The target is a bacterial zinc finger Ogr/Delta-type domain-containing protein, and the binder is a nanobody, with both chains numbered sequentially as shown.

Target: MTQEQGPVCPHCNENLQPFELPDNTGWETGFQLACFNDECPYFVRGWEHMQEKYAVKASYRYRVDPTSGKASPLAVWSTDAIKDRILDANVSADSDDTPDDGSSS

Starting nanobody: EVQLVESGGGVVQPGGSLRLSCVASRIRIVILEIAWYRQTPGNQRDWLATINILGETRYADSVKGRFTVSRDNAKNTVYLQMNSLRPEDTALYYCRDLNRGYWGQGTLVTVSS

The two are predicted to dock like this:
């Protein structure tokens, strides 16, 4: 029996969250999935890895292409990097195609 | 602040080769996911290739086998090696920091006989 759940991070078991890509990045979708858990061992170990290997203050998060399922690192240079592009699951604000006071028909 | 500067563009005959450079300043290029794009007049910028923080690469089908992206951390540079150039490759070429969406200024490649 398959449960209807979104994909999870294999390193911390938290849900992956969709985040918006810049336009035209060569992926089939305009978004990717990533683990934004700041306590994720992959992210935490990434800081040490990048410091040891390259002497830089950076890390990466676990990222998955939703079309292929292939994992790749999402580079980050701070705990908050990329979080402003996490996509909302639901937005109740008005859209341009439903104005309250502009109808003429 | 990430700043990227492209160079290496020029005029080349069909079948020729060029190597473009994307030099980063104020940040180590190894921590960036860098992509190359090109733009022809009247069209959107087309994605060509990407190199990620671990050095893994992806290519658009239109350039696979002809273009190669690589990184030289000591020179803080990502390269685009372009071989077997065709007139259709004439374009303004950009590198882009995919982490923050920043673009370089572009370098012009003209392929003509």
């Amino acid at each position: 029996m398959t449960q209807e759940q979104g994909p999870v991070c294999p390193h911390c078991n938290e849900n992956l969250q969709p985040f918006e890509l810049p336009d035209n990045t060569g992926w089939e979708t305009g978004f990717q999935l990533a683990c934004f858990n700041d306590e994720c061992p992959y992210f935490v170990r990434g800081w040490e890895h990048m410091q040891e290997k390259y002497a830089v203050k950076a890390s990466y998060r676990y990222r998955v292409d939703p079309t292929s399922g292939k994992a790749s690192p999402l580079a980050v240079w701070s705990t908050d990097a990329i979080k402003d592009r996490i996509l909302d699951a639901n937005v109740s604000a008005d859209s341009d195609d439903t104005p309250d006071d502009g109808s003429s028909s | 602040e990430v700043q990227l500067v492209e160079s290496g563009g020029g005029v080349v005959q069909p079948g020729g080769s060029l190597r473009l450079s994307c030099v980063a300043s104020r940040i180590r290029i190894v921590i960036l996911e860098i992509a190359w794009y090109r733009q022809t007049p009247g069209n959107q910028r087309d994605w060509l290739a990407t190199i990620n923080i671990l050095g893994e690469t992806r290519y658009a089908d239109s350039v696979k086998g002809r273009f190669t992206v690589s990184r030289d951390n000591a020179k803080n540079t990502v390269y685009l090696q372009m071989n077997s150039l065709r007139p259709e490759d004439t374009a303004l070429y950009y590198c882009r920091d995919l982490n923050r969406g920043y673009w370089g200024q572009g370098t012009l490649v003209t392929v003509s006989s």

The structures and the changes in binding described here are all computed, the latter from a structure prediction model's own confidence in the interface, and nothing was measured in the lab.

The first mutant carries I53K, a swap in CDR2. Predicted binding is sharply reduced, so the starting design remains the incumbent. Ile53 packs against the target's Met50, Pro73 and Ala75, a largely hydrophobic patch. The model finds no placement of the mutant it can trust, so the new contacts can't be read. A likely reason is that a charged lysine is poorly suited to those greasy neighbors.

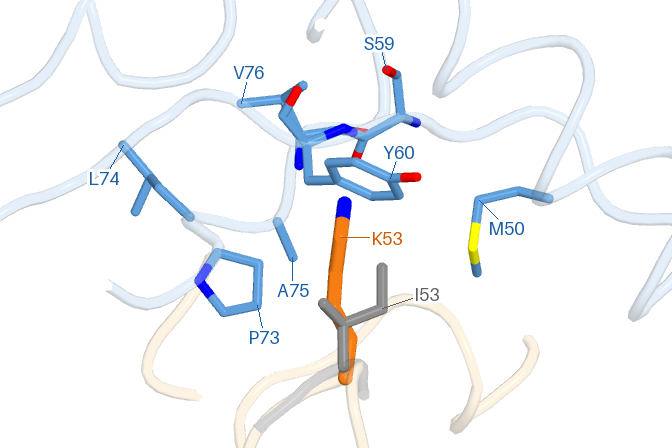
Close-up of I53K laid onto the earlier design's pose, with the old side chain in gray, the new one in orange and target residues including Met50, Pro73 and Ala75 in blue. In every panel, a dashed line is a polar contact in that particular model; some don't hold up in repeat predictions, and the text doesn't count them.

Next comes a double mutant in CDR1, I31K/E33R. Predicted binding is again sharply reduced, and the incumbent stays. Ile31 packs on the target's Val56 and Ala58, while Glu33 forms a salt bridge with the target's Arg63. The mutant's pose is too uncertain to interpret. Arginine at 33 would put like charges together, which probably hurts, but the two swaps came as a pair and their shares can't be separated.

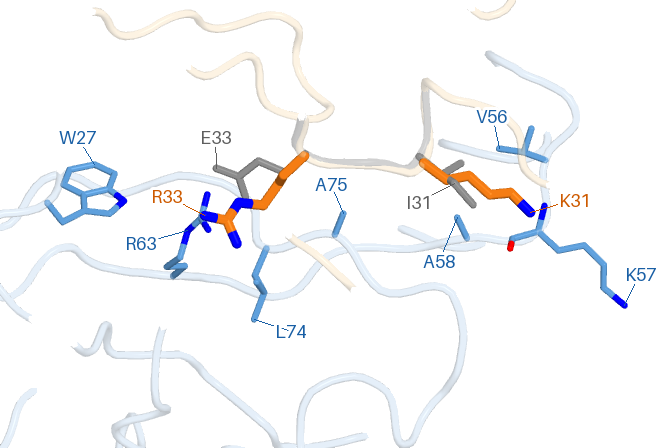
Close-up of I31K/E33R laid onto the earlier design's pose, with target residues including Val56, Ala58 and Arg63.

L54Y, in CDR2, leaves predicted binding essentially unchanged, and the swap is not kept. Leu54 packs on the target's Pro73. Tyr54 keeps that contact and adds a hydrogen bond to the target's Tyr42. The extra bond brings no visible benefit, perhaps because this position has only modest influence.

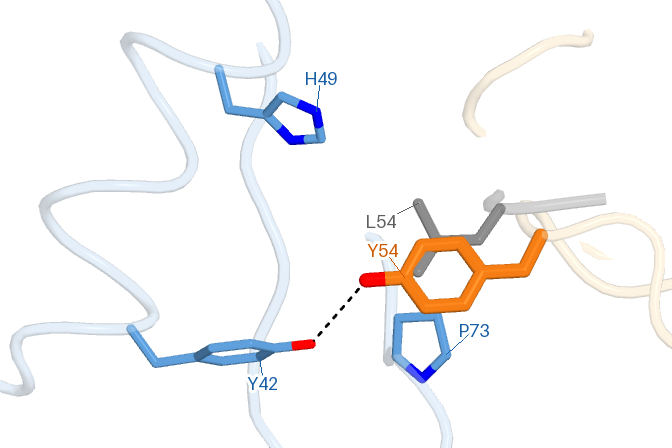
Close-up of L54Y, with the target's Tyr42, His49 and Pro73.

With E33Y, position 33 changes alone. Predicted binding is sharply reduced, and the incumbent holds. Glutamate's salt bridge with the target's Arg63 is something a neutral tyrosine cannot make, and the loss of that charge pairing is the simplest explanation. The mutant has no reliable pose to show what replaces it.

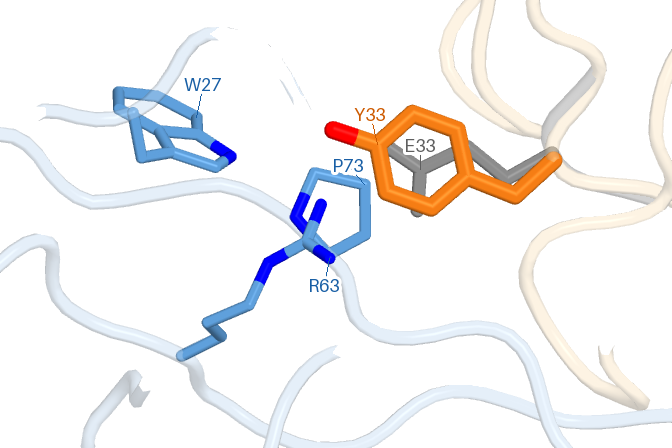
Close-up of E33Y laid onto the earlier design's pose, with the target's Trp27, Arg63 and Pro73.

R28P falls at the start of CDR1. Predicted binding is essentially unchanged, and Arg28 is retained. Arginine packs on the target's Val56, and so does proline. That shared contact suggests the arginine's charge contributes little here.

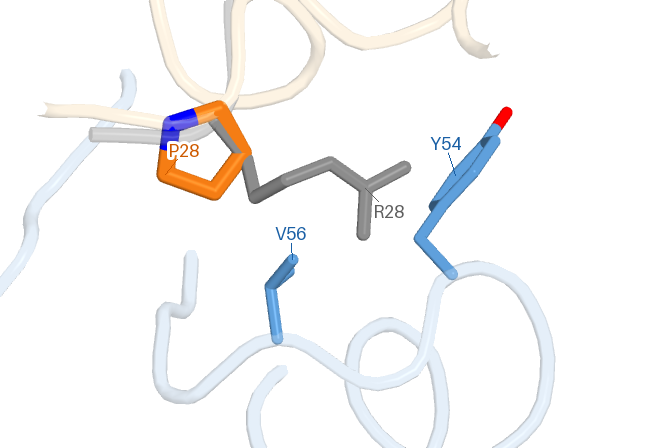
Close-up of R28P, with the target's Tyr54 and Val56.

The next mutant has G101N, near the end of CDR3. Predicted binding is greatly improved, and Asn101 is carried forward in a new incumbent. Gly101 has no steady contact with the target, whereas Asn101 lightly touches the target's Pro22. Elsewhere, the binder's Val30 now packs on the target's Met50. These are small changes beside so large a gain, so the contacts explain it only in part.

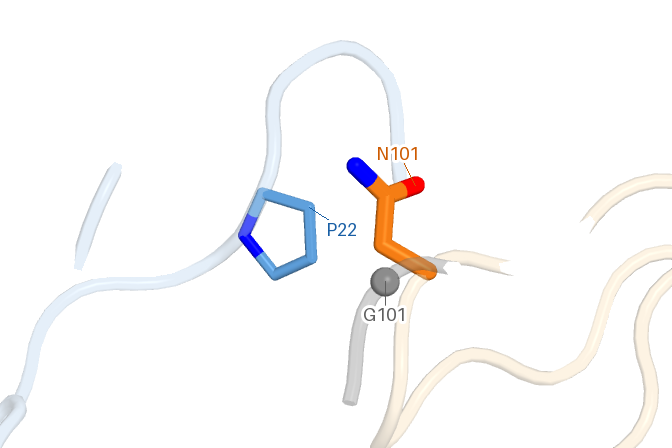
Close-up of G101N, with the target's Pro22.

N52D, in CDR2, is judged against that improved design. Predicted binding is reduced, and Asn52 stays. Asn52 packs on the target's Pro73, but Asp52 has no steady contact. The binder's Val30 and Ile53 also lose their packing on Met50, although Asn101 settles more firmly on Pro22. An added negative charge with no partner in the target may be part of the cost.

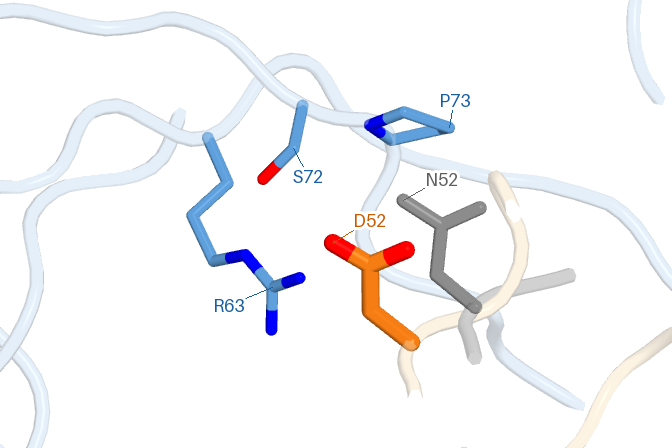
Close-up of N52D, with the target's Arg63, Ser72 and Pro73.

V30A/I31Y changes two neighbors in CDR1. Predicted binding is sharply reduced, and the incumbent is kept. Val30 packs on the target's Met50, Tyr54 and Val56; the smaller Ala30 only grazes Met50 and Tyr54. Tyr31 retains Ile31's packing on Val56 and Ala58 and adds Met50. The lost packing at 30 and the added bulk at 31 are both plausible culprits, and this mutant can't tell them apart.

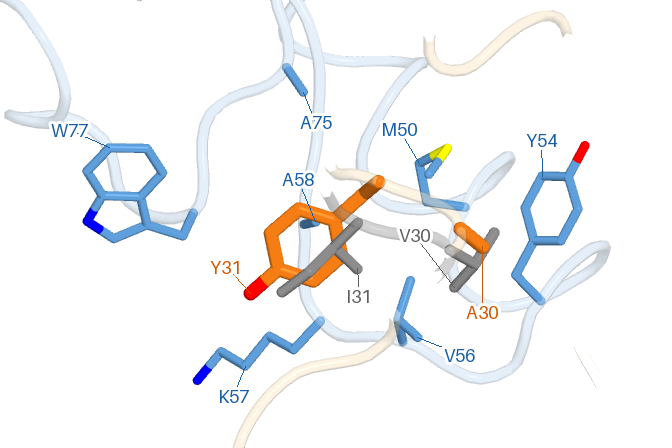
Close-up of V30A/I31Y, with target residues including Met50, Tyr54, Val56 and Ala58.

I31L is a swap between two hydrophobic side chains of equal size but different shape. Predicted binding is reduced, and Ile31 remains. Both residues pack on the target's Val56 and Ala58, so the contacts don't account for the drop.

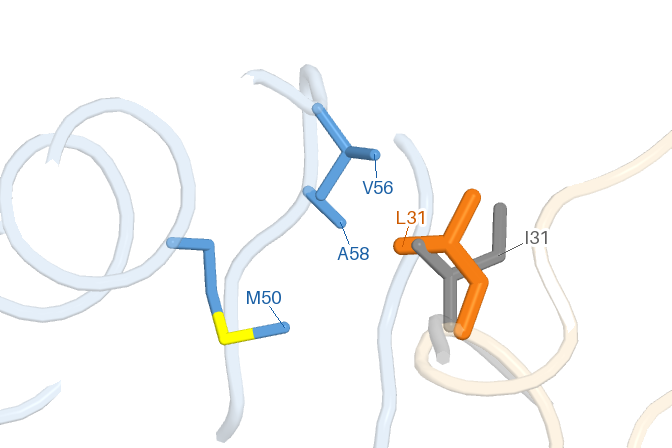
Close-up of I31L, with the target's Met50, Val56 and Ala58.

In CDR3, L98F/N99D alters two adjacent residues. Predicted binding is reduced, and neither swap is kept. Leu98 only grazes the target's Pro22 and Thr25, while Phe98 packs on both, plus Leu21 and Leu74. Asn99 packs on Trp77, and its side chain hydrogen-bonds to the backbone of Ala75. Asp99 gives up that bond, though it packs on Trp77 and Ile82 and gains a salt bridge with Arg85. Losing the hydrogen bond may outweigh the new contacts, but the pairing of swaps leaves this open.

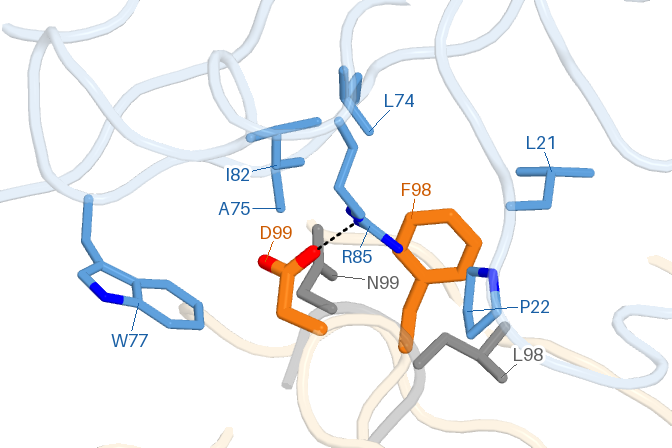
Close-up of L98F/N99D, with target residues including Pro22, Leu74, Trp77 and Arg85.

R100T, also in CDR3, has predicted binding essentially unchanged, and Arg100 is retained. Arginine packs on the target's Trp77, and the shorter threonine has no steady contact with the target. That packing therefore seems to be worth little to the prediction.

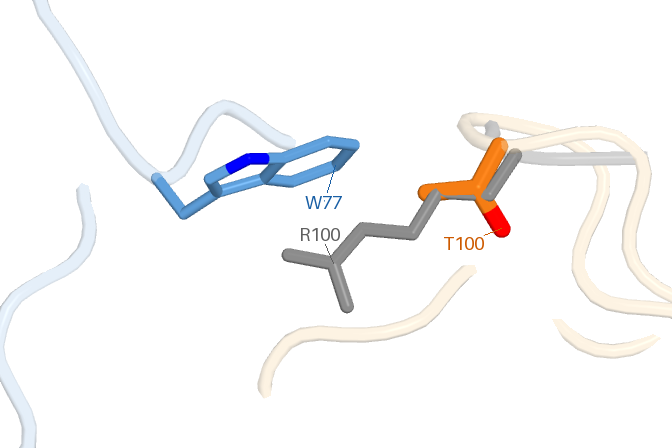
Close-up of R100T, with the target's Trp77.

I53W returns to the CDR2 position that packs on the target's Met50, Tyr60, Pro73 and Ala75. Predicted binding is sharply reduced, and Ile53 stays. Trp53 touches all four residues and adds a hydrogen bond to the backbone of Pro73. Yet other binder residues lose contacts: Arg28 with the backbone of Tyr54, Val30 with Met50, and Asn52 with Pro73. Tryptophan may simply be too large to fit without disturbing its surroundings.

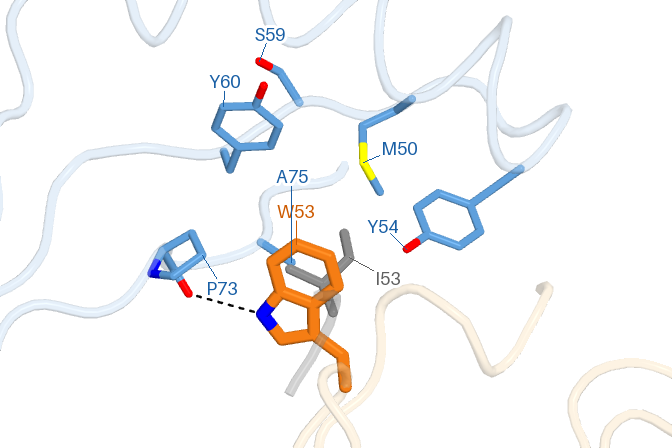
Close-up of I53W, with target residues including Met50, Tyr60, Pro73 and Ala75.

E56R reverses a charge at the edge of CDR2. Predicted binding is reduced, and the incumbent is unaltered. Glu56 has only light contact with the target's Ser72 and Pro73, and Arg56 has much the same, plus Ala71. Two other binder contacts disappear, Val30 with Met50 and Asn52 with Pro73. Nothing at position 56 itself explains the result.

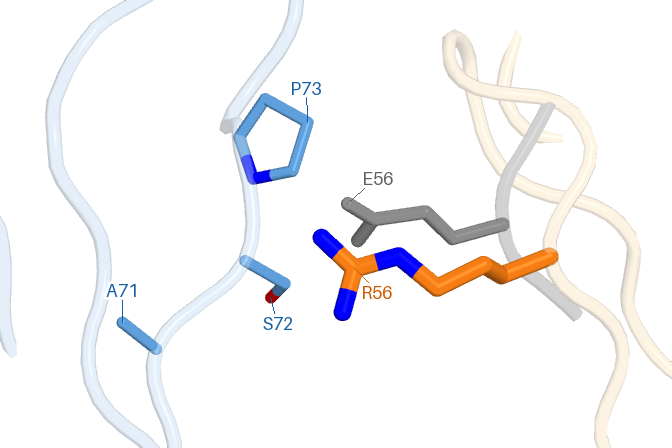
Close-up of E56R, with the target's Ala71, Ser72 and Pro73.

N101S replaces the asparagine adopted earlier with another small polar residue. Predicted binding is essentially unchanged, and Asn101 is kept. Both side chains lightly touch the target's Pro22, which suggests that the position doesn't depend on asparagine specifically.

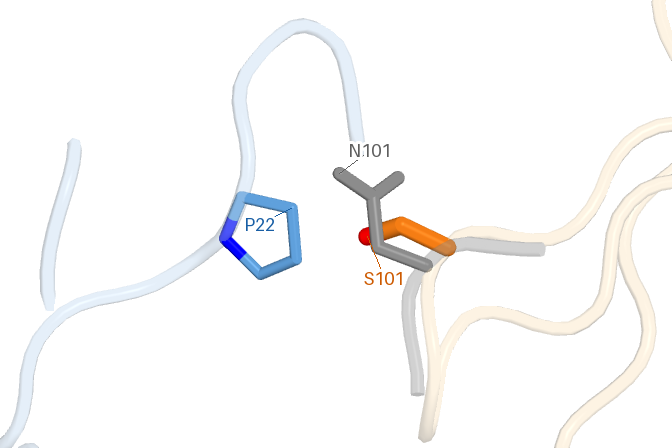
Close-up of N101S, with the target's Pro22.

E33D preserves the negative charge on a side chain one carbon shorter. Predicted binding is sharply reduced, and Glu33 stays. The salt bridge with the target's Arg63 survives, and Asn101 even packs more firmly on Pro22, while Val30 loses Met50. Charge alone is evidently not enough in this model; the shorter reach may be the problem.

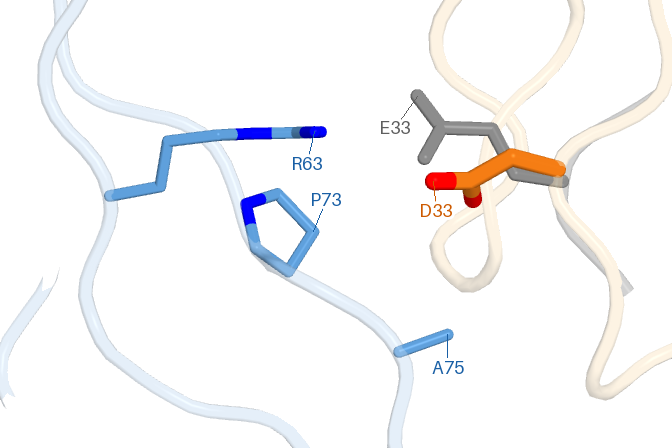
Close-up of E33D, with the target's Arg63, Pro73 and Ala75.

I29V/L54Q pairs a CDR1 swap with one in CDR2. Predicted binding is improved, and both changes enter the incumbent. Neither Ile29 nor Val29 has steady contact with the target. Leu54 packs on Tyr60 and Pro73, and Gln54 keeps only Pro73. Asn101 now packs on Pro22, but Val30 and Ile53 lose Met50, and Asn52 loses its packing on Pro73. With more contacts lost than gained, the improvement is unexplained, and it can't be assigned to either swap.

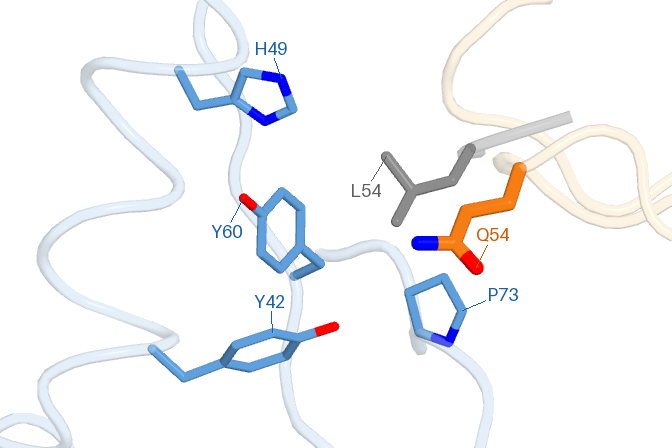
Close-up of L54Q, with the target's Tyr42, His49, Tyr60 and Pro73.

N52H/R58A makes two changes within CDR2. Predicted binding is sharply reduced, and the incumbent stands. Asn52 lightly touches the target's Arg63, Ser72 and Pro73, while His52 packs on Trp27 instead. Arg58 packs on Trp27 too, and its side chain hydrogen-bonds to the backbone of Thr25 and Gly26; Ala58 has no steady contact. Losing those polar bonds is a likely cost, although the histidine's share is unknown.

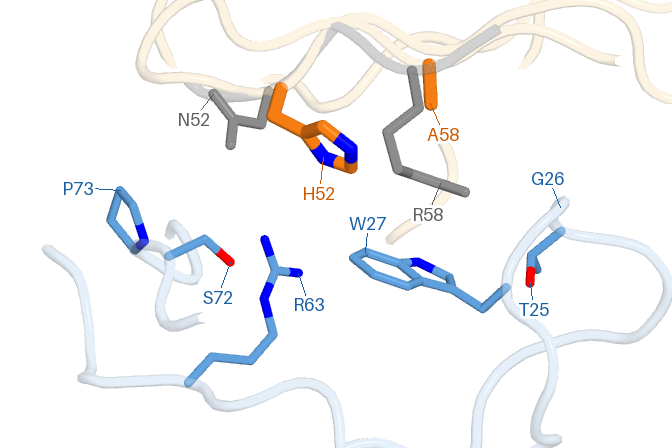
Close-up of N52H/R58A, with target residues including Thr25, Gly26, Trp27 and Arg63.

I31A trims the CDR1 isoleucine to a much smaller side chain. Predicted binding is improved, and Ala31 joins the incumbent. Ile31's packing on the target's Val56 and Ala58 gives way to light touches on Met50, Ala58 and Ala75. Less contact would not by itself predict a gain; a smaller residue may relieve crowding, but the contacts don't show this.

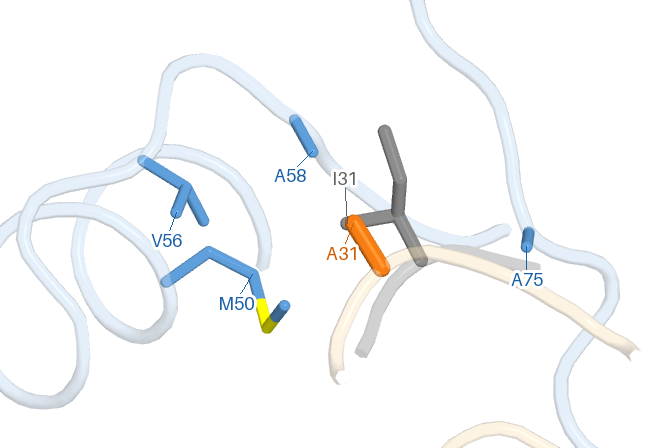
Close-up of I31A, with the target's Met50, Val56, Ala58 and Ala75.

N52Y puts a large aromatic side chain in CDR2. Predicted binding is sharply reduced, and Asn52 remains. Tyr52 hydrogen-bonds to the target's Trp27 and packs on Arg63, and the binder's Glu33 gains contacts with Ala75. The fall comes despite these additions, perhaps because tyrosine is too bulky for this spot.

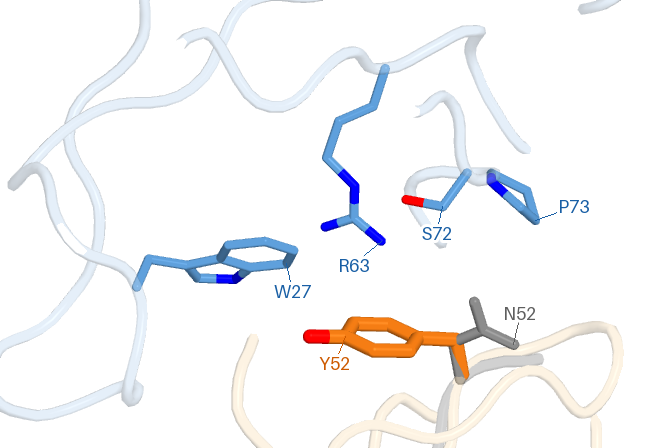
Close-up of N52Y, with the target's Trp27, Arg63, Ser72 and Pro73.

The best design is therefore the one carrying I29V, I31A, L54Q and G101N, and its predicted binding is greatly improved over the start.

Final nanobody: EVQLVESGGGVVQPGGSLRLSCVASRIRVVALEIAWYRQTPGNQRDWLATINIQGETRYADSVKGRFTVSRDNAKNTVYLQMNSLRPEDTALYYCRDLNRNYWGQGTLVTVSS

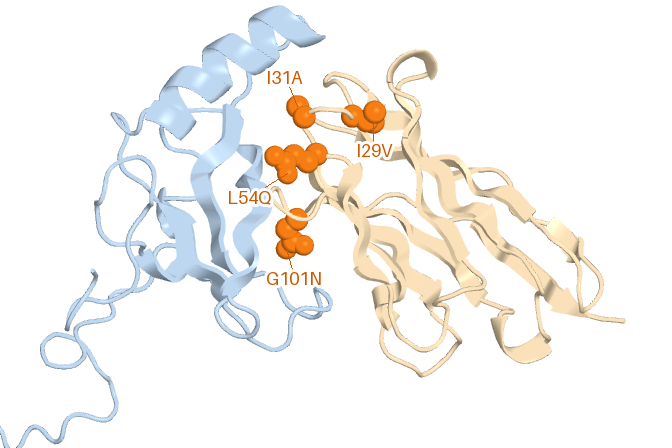
The whole final complex, with the target in pale blue, the binder in pale orange and the side chains that differ from the start as orange spheres.

Taken together, the predictions favor a binder that keeps glutamate at 33, facing the target's Arg63: tyrosine and even aspartate fare much worse, as does arginine in a double mutant. At 53 they favor a mid-sized hydrophobic residue against Tyr60, Pro73 and Ala75, and disfavor both lysine's charge and tryptophan's bulk. Position 52 is best left as asparagine, since aspartate and tyrosine both cost binding in the model, and histidine does so alongside R58A. At 31, alanine is preferred to isoleucine, and leucine is no substitute; lysine and tyrosine appear only in poorly ranked pairs. A small polar residue at 101, either asparagine or serine, suits the edge near Pro22.

Several anchors rest on thinner evidence. Arg58 reaches the backbone of Thr25 and Gly26, and Asn99 that of Ala75; both look worth keeping, but each was changed only together with another residue. Tyr37, Arg45, Trp47 and Arg96 hold the stretch from Asp23 to Gly26 in the predicted complex and were never varied. Positions 28 and 100 tolerate the one change made at each, and 54 accepts tyrosine, with glutamine favored only in company with I29V. Reversing the charge at 56 is best avoided. The broader caution is that extra contacts are a poor guide here: I53W and N52Y both gain a hydrogen bond to the target, and both are predicted to bind much less well.